Fitting a nanobody to a peptidoglycan-binding protein

A surface that mixes greasy side chains, charges and loop backbone poses a chemical problem: a binder must cover the hydrocarbon without stranding polar groups away from water. This site, on a peptidoglycan-binding domain-containing protein from Desulfosarcina, offered that mixture across a helix and nearby loops. All structures and binding effects here were computed, not measured, and may be mistaken.

Target: FFRLSARHSDMEVFRIKGNLRLIKKLNLPAILEFAPPDGSGVRFMALVGLTDDELRLSDGDETFSVAPASLAGLWNGVAHIFWKNYFNYTGVIPISSPGEVILSLKVHLKAMGFPIQEMTAAYDTTTRLAVETIQARNGLAVDGMVGPMTKIALYNENPLLNGPRLAGGNPEQ

Starting nanobody, numbered sequentially rather than by an antibody scheme: DVQLVESGGGLVQPGGSLRLSCAASESNFGANYMAWYRQGPGEQRELVAVIFPNGNTLYADSVKGRFTISRDNAKNMVYLLMSNLRPEDTAVYYCNRQGPSPWGQGTQVTVSS

Predicted complex (target, then binder):
Amino acid sequence: FFRLSARHSDMEVFRIKGNLRLIKKLNLPAILEFAPPDGSGVRFMALVGLTDDELRLSDGDETFSVAPASLAGLWNGVAHIFWKNYFNYTGVIPISSPGEVILSLKVHLKAMGFPIQEMTAAYDTTTRLAVETIQARNGLAVDGMVGPMTKIALYNENPLLNGPRLAGGNPEQ
Amino acid sequence: DVQLVESGGGLVQPGGSLRLSCAASESNFGANYMAWYRQGPGEQRELVAVIFPNGNTLYADSVKGRFTISRDNAKNMVYLLMSNLRPEDTAVYYCNRQGPSPWGQGTQVTVSS
């Protein structure tokens, strides 16, 4: 369901497990998974707002305000994040990546202000260093490999990309 | 199944101008950056210019101030206006988009007296 909705909106869904601090940092539209106390099954609520003291959750009809402490025992840390994958590529860069994907990465890094010297299809040292800088800033493994979390971090840090955000949040943008 | 068709190349004298066009067959054209690349004889393909969805642009240092990239999202078109052309601008010019995409045939620009 979520994947079909994301495709209609030109977005991808990425499942993560973490905490509210991670969700706030990502600042992307999210659907949280909840386990009711009676064990009746997993429920899904859209996260439409998040501050240090409050979550605003929607079931599609109504919006609810809850304190973060109210999540204890109900939320297993799983969220479904919606984001625009501007790479149009799901593999890990640079492993077996087409040259065009490496060029796309370098275009975005250069636009973000990183010193990318050669705009060729080669995954060079300046490109790797730029990726590692982004990874370090976002608390990710600093390995120079652009997997899903690094793509999301690049998406979040690139001011030239328009897309829905949790704080400004319309997923159809 | 993205198709990109370049046109508008030709023979031009140094100091002259040309306008290249690129027609794209992609449904999400307005959501992607578009770019021009070029490849001279025996050289690797190099970036020339980029235009992002928000209208911001990037240029290679060698063409900055002489080339202008623009786009028409309603027509799925990208343009490269090349002014004050130099012999070293001689190349096959290709347009392309963000992400994996096959290269088109390109359009030849030859700057020679």

The first design, Y33I + N54R, was more likely to bind, by the model. In CDR1, Tyr33 had hydrogen-bonded to the target's Ser104 and leaned on Val107 and His108; isoleucine instead met the target's Tyr86 and Leu161. In CDR2, the longer Arg54 kept asparagine's contact with target Leu160 and added a hydrogen bond to Asn162. Either swap could have helped, and both entered the working design.

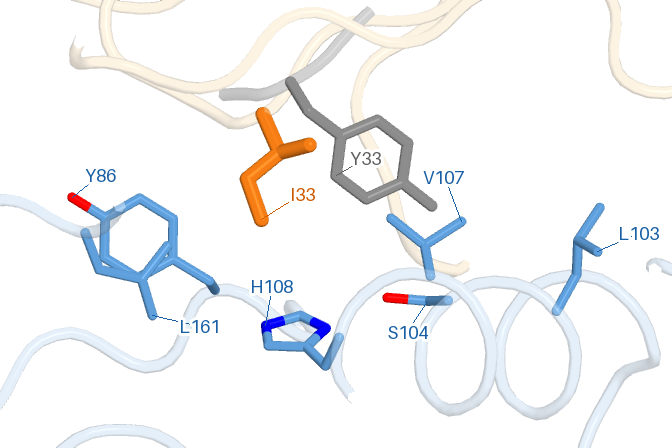
Y33I near target Tyr86, Ser104 and Leu161, with the old side chain gray, the new one orange and target residues blue. In every panel, a dashed line is a polar contact in that particular model; a bond that most other predictions lack is treated as absent in the text.

For A31R + P100Y, the predicted effect was strongly negative. In CDR1, Ala31 had grazed the target's Tyr86, while CDR3's Pro100 had rested on target Asn88, Tyr89 and Val101. Both replacements were bulkier, but no reliable pose emerged to show whether either was crowded.

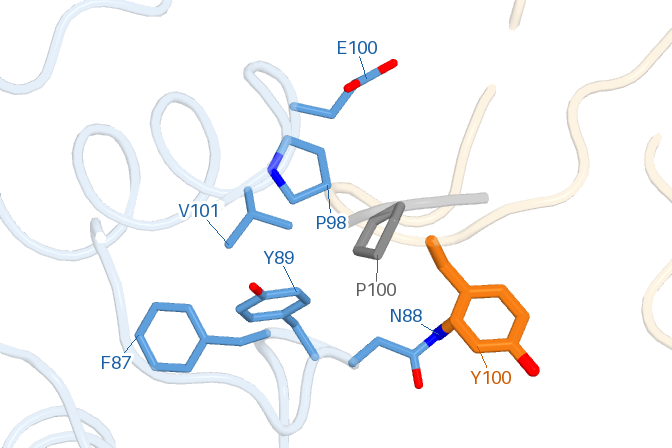
P100Y beside target Asn88, Tyr89 and Val101.

R97S + P100I, both in CDR3, was far inferior by the score. Serine lost Arg97's contact with target Asn88, and isoleucine touched the target's Phe87 and Asn88 but left Tyr89 and Val101. The binder's Gln98 also lost its backbone hydrogen bond to that asparagine, suggesting a loosened loop.

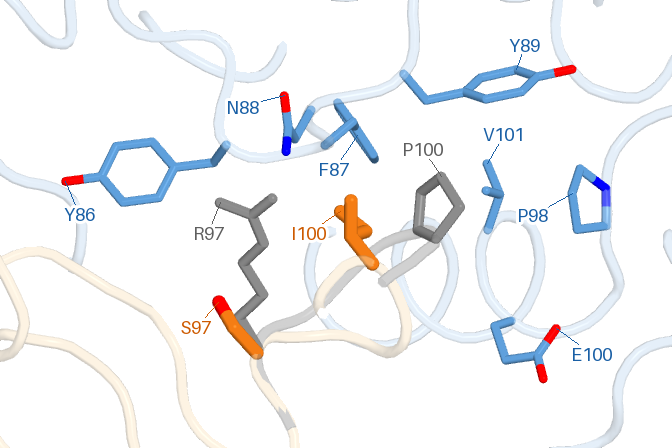
R97S + P100I near target Phe87, Asn88 and Tyr89.

F52I + P100L made binding much less likely, by the model. The CDR2 ring of Phe52 had spanned the target's Val107, Ala111, Leu160 and Leu161, a greasy patch that isoleucine may have been too small to cover. With Pro100 also replaced and the pose uncertain, the cause stayed open.

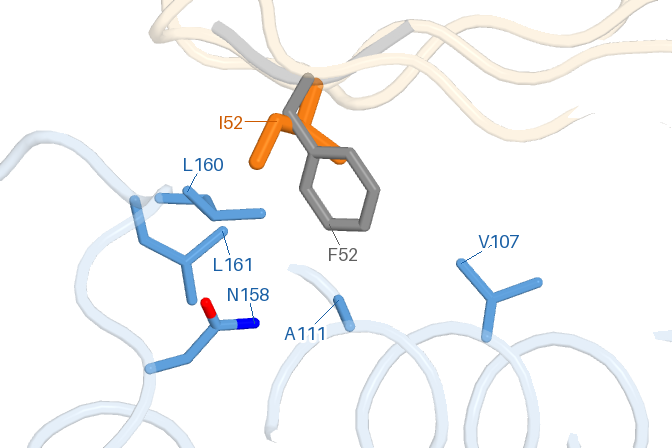
F52I laid onto the earlier pose, near target Val107, Ala111 and Leu160.

A31R + L58I + P100Y was also far inferior by the score. It repeated an earlier pair and reshaped CDR2's Leu58, which had lain against target Lys110. Again there was no dependable pose, so the added isoleucine could not be judged.

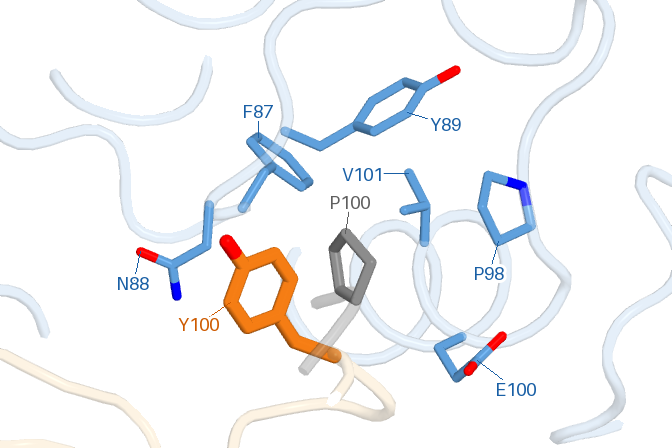
P100Y laid onto the earlier pose, near target Asn88, Tyr89 and Val101.

The predicted effect of N28I + A31S + P100Y was positive. The backbone of Tyr100 hydrogen-bonded to the target's Phe87 and Asn88, and the residue packed against Tyr89, Pro98, Glu100 and Val101, a wider spread than proline's. In CDR1, Ile28 gave up asparagine's hydrogen bond to target Asp10, and Ser31 brushed target Lys84 and Tyr86. Since tyrosine fitted here, Arg31 became the likelier culprit in the earlier Tyr100 designs. All three swaps were carried forward.

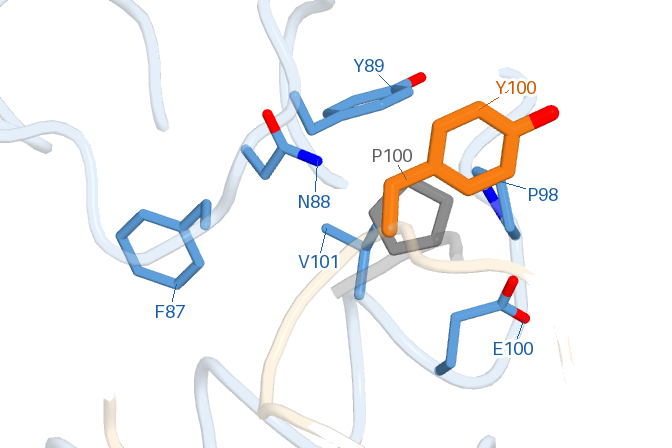
P100Y among target Phe87, Asn88, Tyr89 and Pro98.

G99A + Y100R was much less likely to bind, by the model. Arginine only grazed target Asn88, losing the tyrosine's packing and backbone bonds. Alanine touched less of the target than CDR3's Gly99 had, perhaps because this spot needed glycine's small size or flexibility.

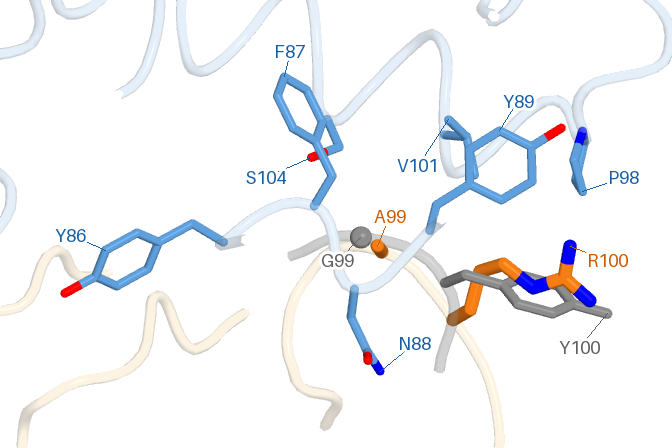
G99A + Y100R near target Asn88, Tyr89 and Val101.

With R97H + G99K, the predicted effect was sharply negative. Lys99 formed a salt bridge to the target's Asp10 and lay against Tyr86, Phe87 and Asn88, while histidine lost Arg97's faint touch on that last residue. Fresh contacts from the binder's framework suggested a shifted pose, and the added contacts did not themselves explain the drop.

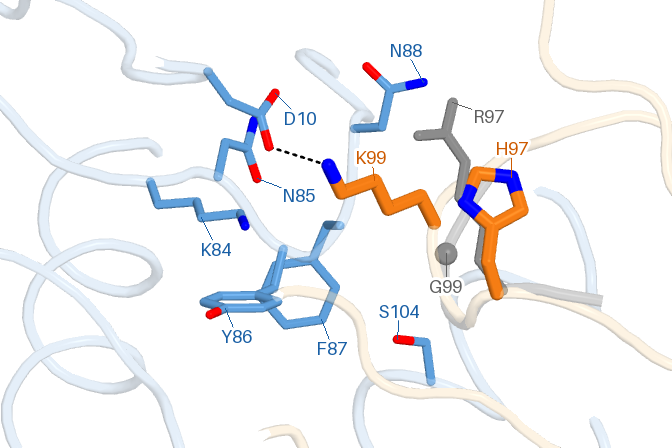
R97H + G99K near target Asp10, Tyr86 and Asn88.

By the score, V50P + Q98M + Y100F was far inferior. The binder's Val50 and Gln98 had both touched target Val107, and Tyr100 had sat against target Tyr89. No trustworthy pose was found. Proline, lacking a backbone NH, may have disturbed the strand at the start of CDR2.

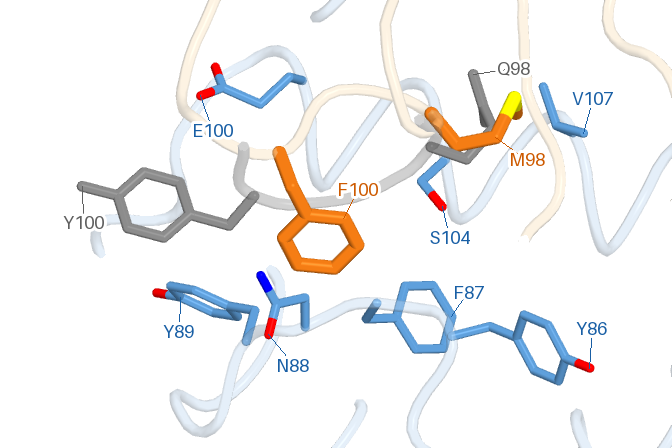
Q98M and Y100F laid onto the earlier pose, near target Tyr89, Ser104 and Val107.

I33V + F52V + R54V left the nanobody much less likely to bind, by the model. All three swaps shortened side chains that had met the target's Leu160 or Leu161, and valine could not replace Arg54's side-chain hydrogen bonds. Lost reach was a plausible cause, though the pose was too uncertain to tell.

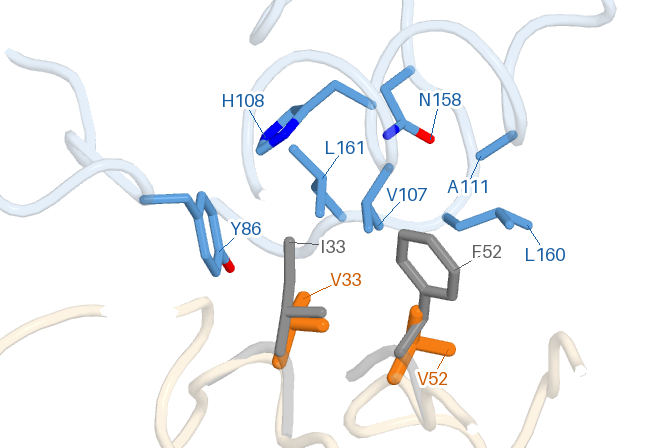
I33V and F52V laid onto the earlier pose, near target Tyr86, Leu160 and Leu161.

S31T + L58V had a large negative predicted effect. Thr31 made a backbone hydrogen bond to target Lys84, which serine had only brushed, and Val58 still touched target Lys110 as leucine had. These contacts offered no explanation.

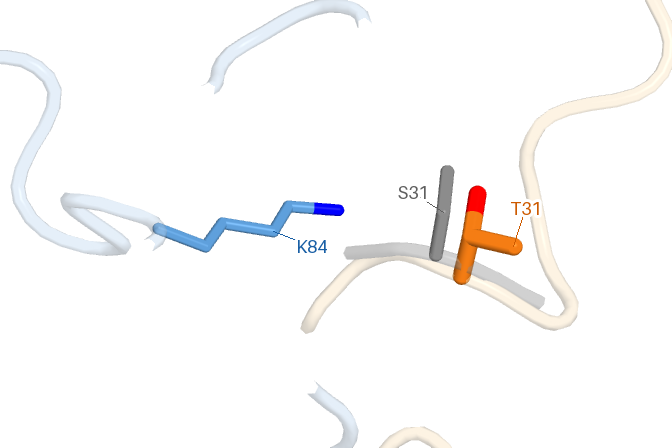
S31T beside target Lys84.

I33Y + Q98L proved far inferior by the score. The restored Tyr33 kept isoleucine's partners and added hydrogen bonds to the target's His108 and Asn158. Leu98 packed on target Ser104 and Val107 as glutamine had, but lacked a polar tip to pair with the serine. That may have mattered; the contacts alone showed no loss.

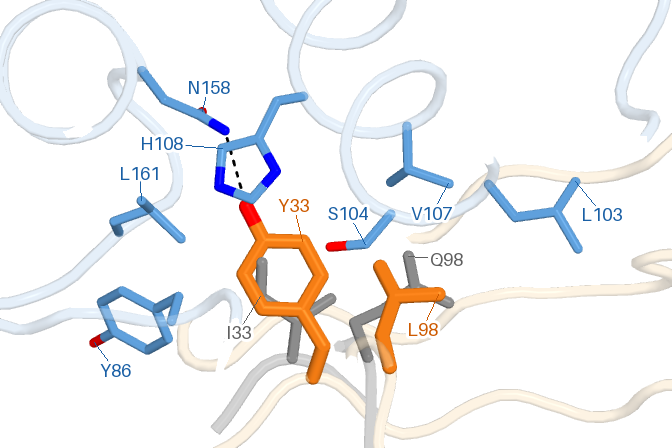
I33Y + Q98L near target Ser104, Val107, His108 and Asn158.

F29V + Y100F was superior by the score. Phe100 kept both backbone bonds and the packing on target Tyr89, Pro98 and Glu100, though not Val101, so the hydroxyl appeared dispensable. Position 29 in CDR1 had no lasting target contact before or after, leaving the gain unexplained. Both swaps joined the working design, and the earlier Phe100 setback now pointed toward V50P or Q98M.

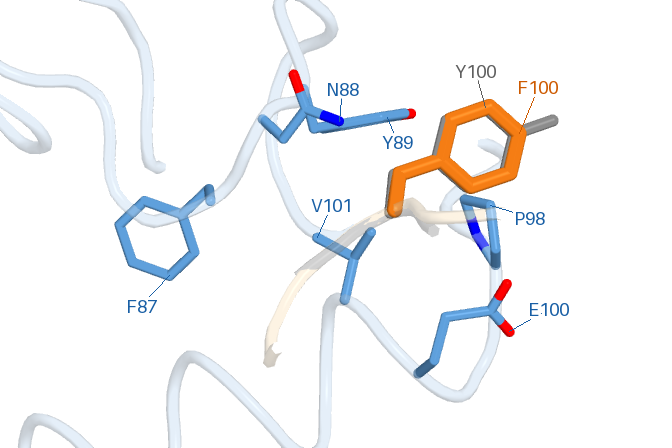
Y100F beside target Tyr89, Pro98 and Glu100.

The predicted effect of S31K + R97N was heavily negative. Lys31 kept the backbone bond that serine now made to target Lys84, but put like charges close together. Asn97 lost arginine's light touch on target Asn88, and the binder's Phe100 lost both backbone bonds. A new salt bridge from framework Arg45 to target Glu100 evidently did not compensate.

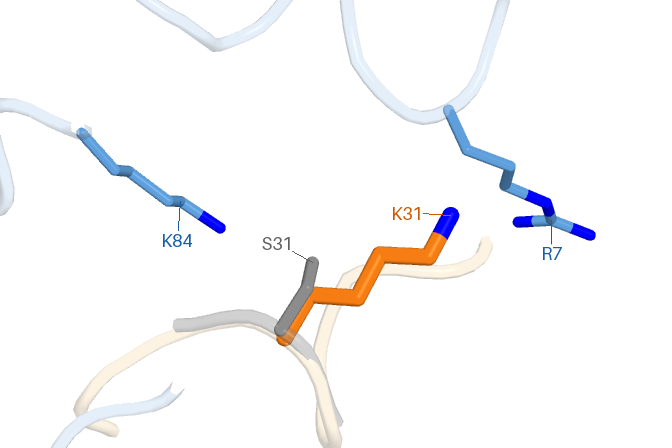
S31K near target Arg7 and Lys84.

I33L + R54S was far less likely to bind, by the model. Leucine kept isoleucine's partners, target Tyr86 and Leu161. Serine, however, traded Arg54's packing on target Leu160 and its bonds to the Leu161 backbone and Asn162 for a hydrogen bond to the Leu160 backbone. The binder's Pro53 also slipped off that Leu161, so a weaker hold on this loop seemed the likeliest reason.

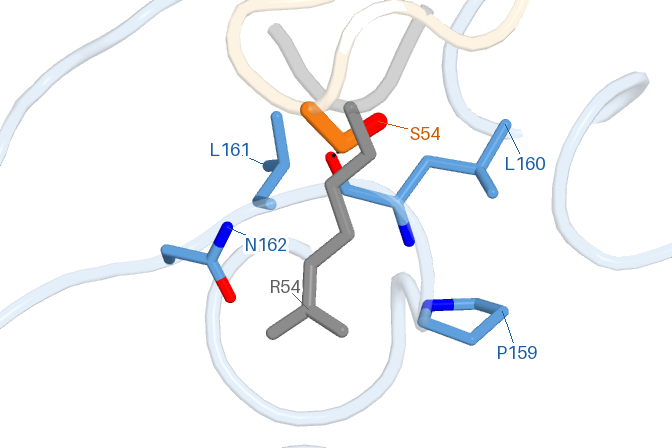
R54S beside target Leu160, Leu161 and Asn162.

The best design overall carried N28I + F29V + A31S + Y33I + N54R + P100F. It was far superior to the start by the score, with a confidently predicted interface.

Its sequence: DVQLVESGGGLVQPGGSLRLSCAASESIVGSNIMAWYRQGPGEQRELVAVIFPRGNTLYADSVKGRFTISRDNAKNMVYLLMSNLRPEDTAVYYCNRQGFSPWGQGTQVTVSS

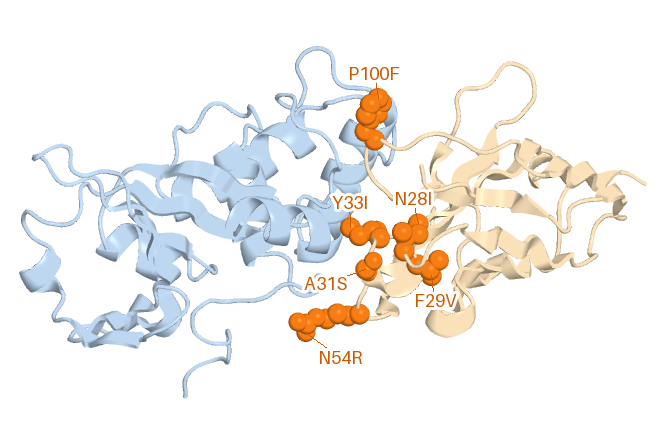
The final complex, with the target pale blue, the binder pale orange and side chains changed from the start as orange spheres.

The predictions favored a binder that held both target loops and the helix between them. At binder position 100, they favored an aromatic ring against target Tyr89 and Pro98, with backbone bonds to Phe87 and Asn88. The binder's Ile33, Phe52 and Pro53 covered the greasy surface formed by target Tyr86, Val107, Leu160 and Leu161. Long, polar Arg54 reached target Asn162, Gln98 hydrogen-bonded to target Ser104, and Val50 and Leu58 lay along the helix.

The predictions also favored a small residue at binder position 31 and keeping Arg97 and Gly99. They disfavored positive charge at 31, 99 or 100, shorter side chains at 52 or 54, and proline at 50. Because every swap came with others, these preferences remained inferences about combinations.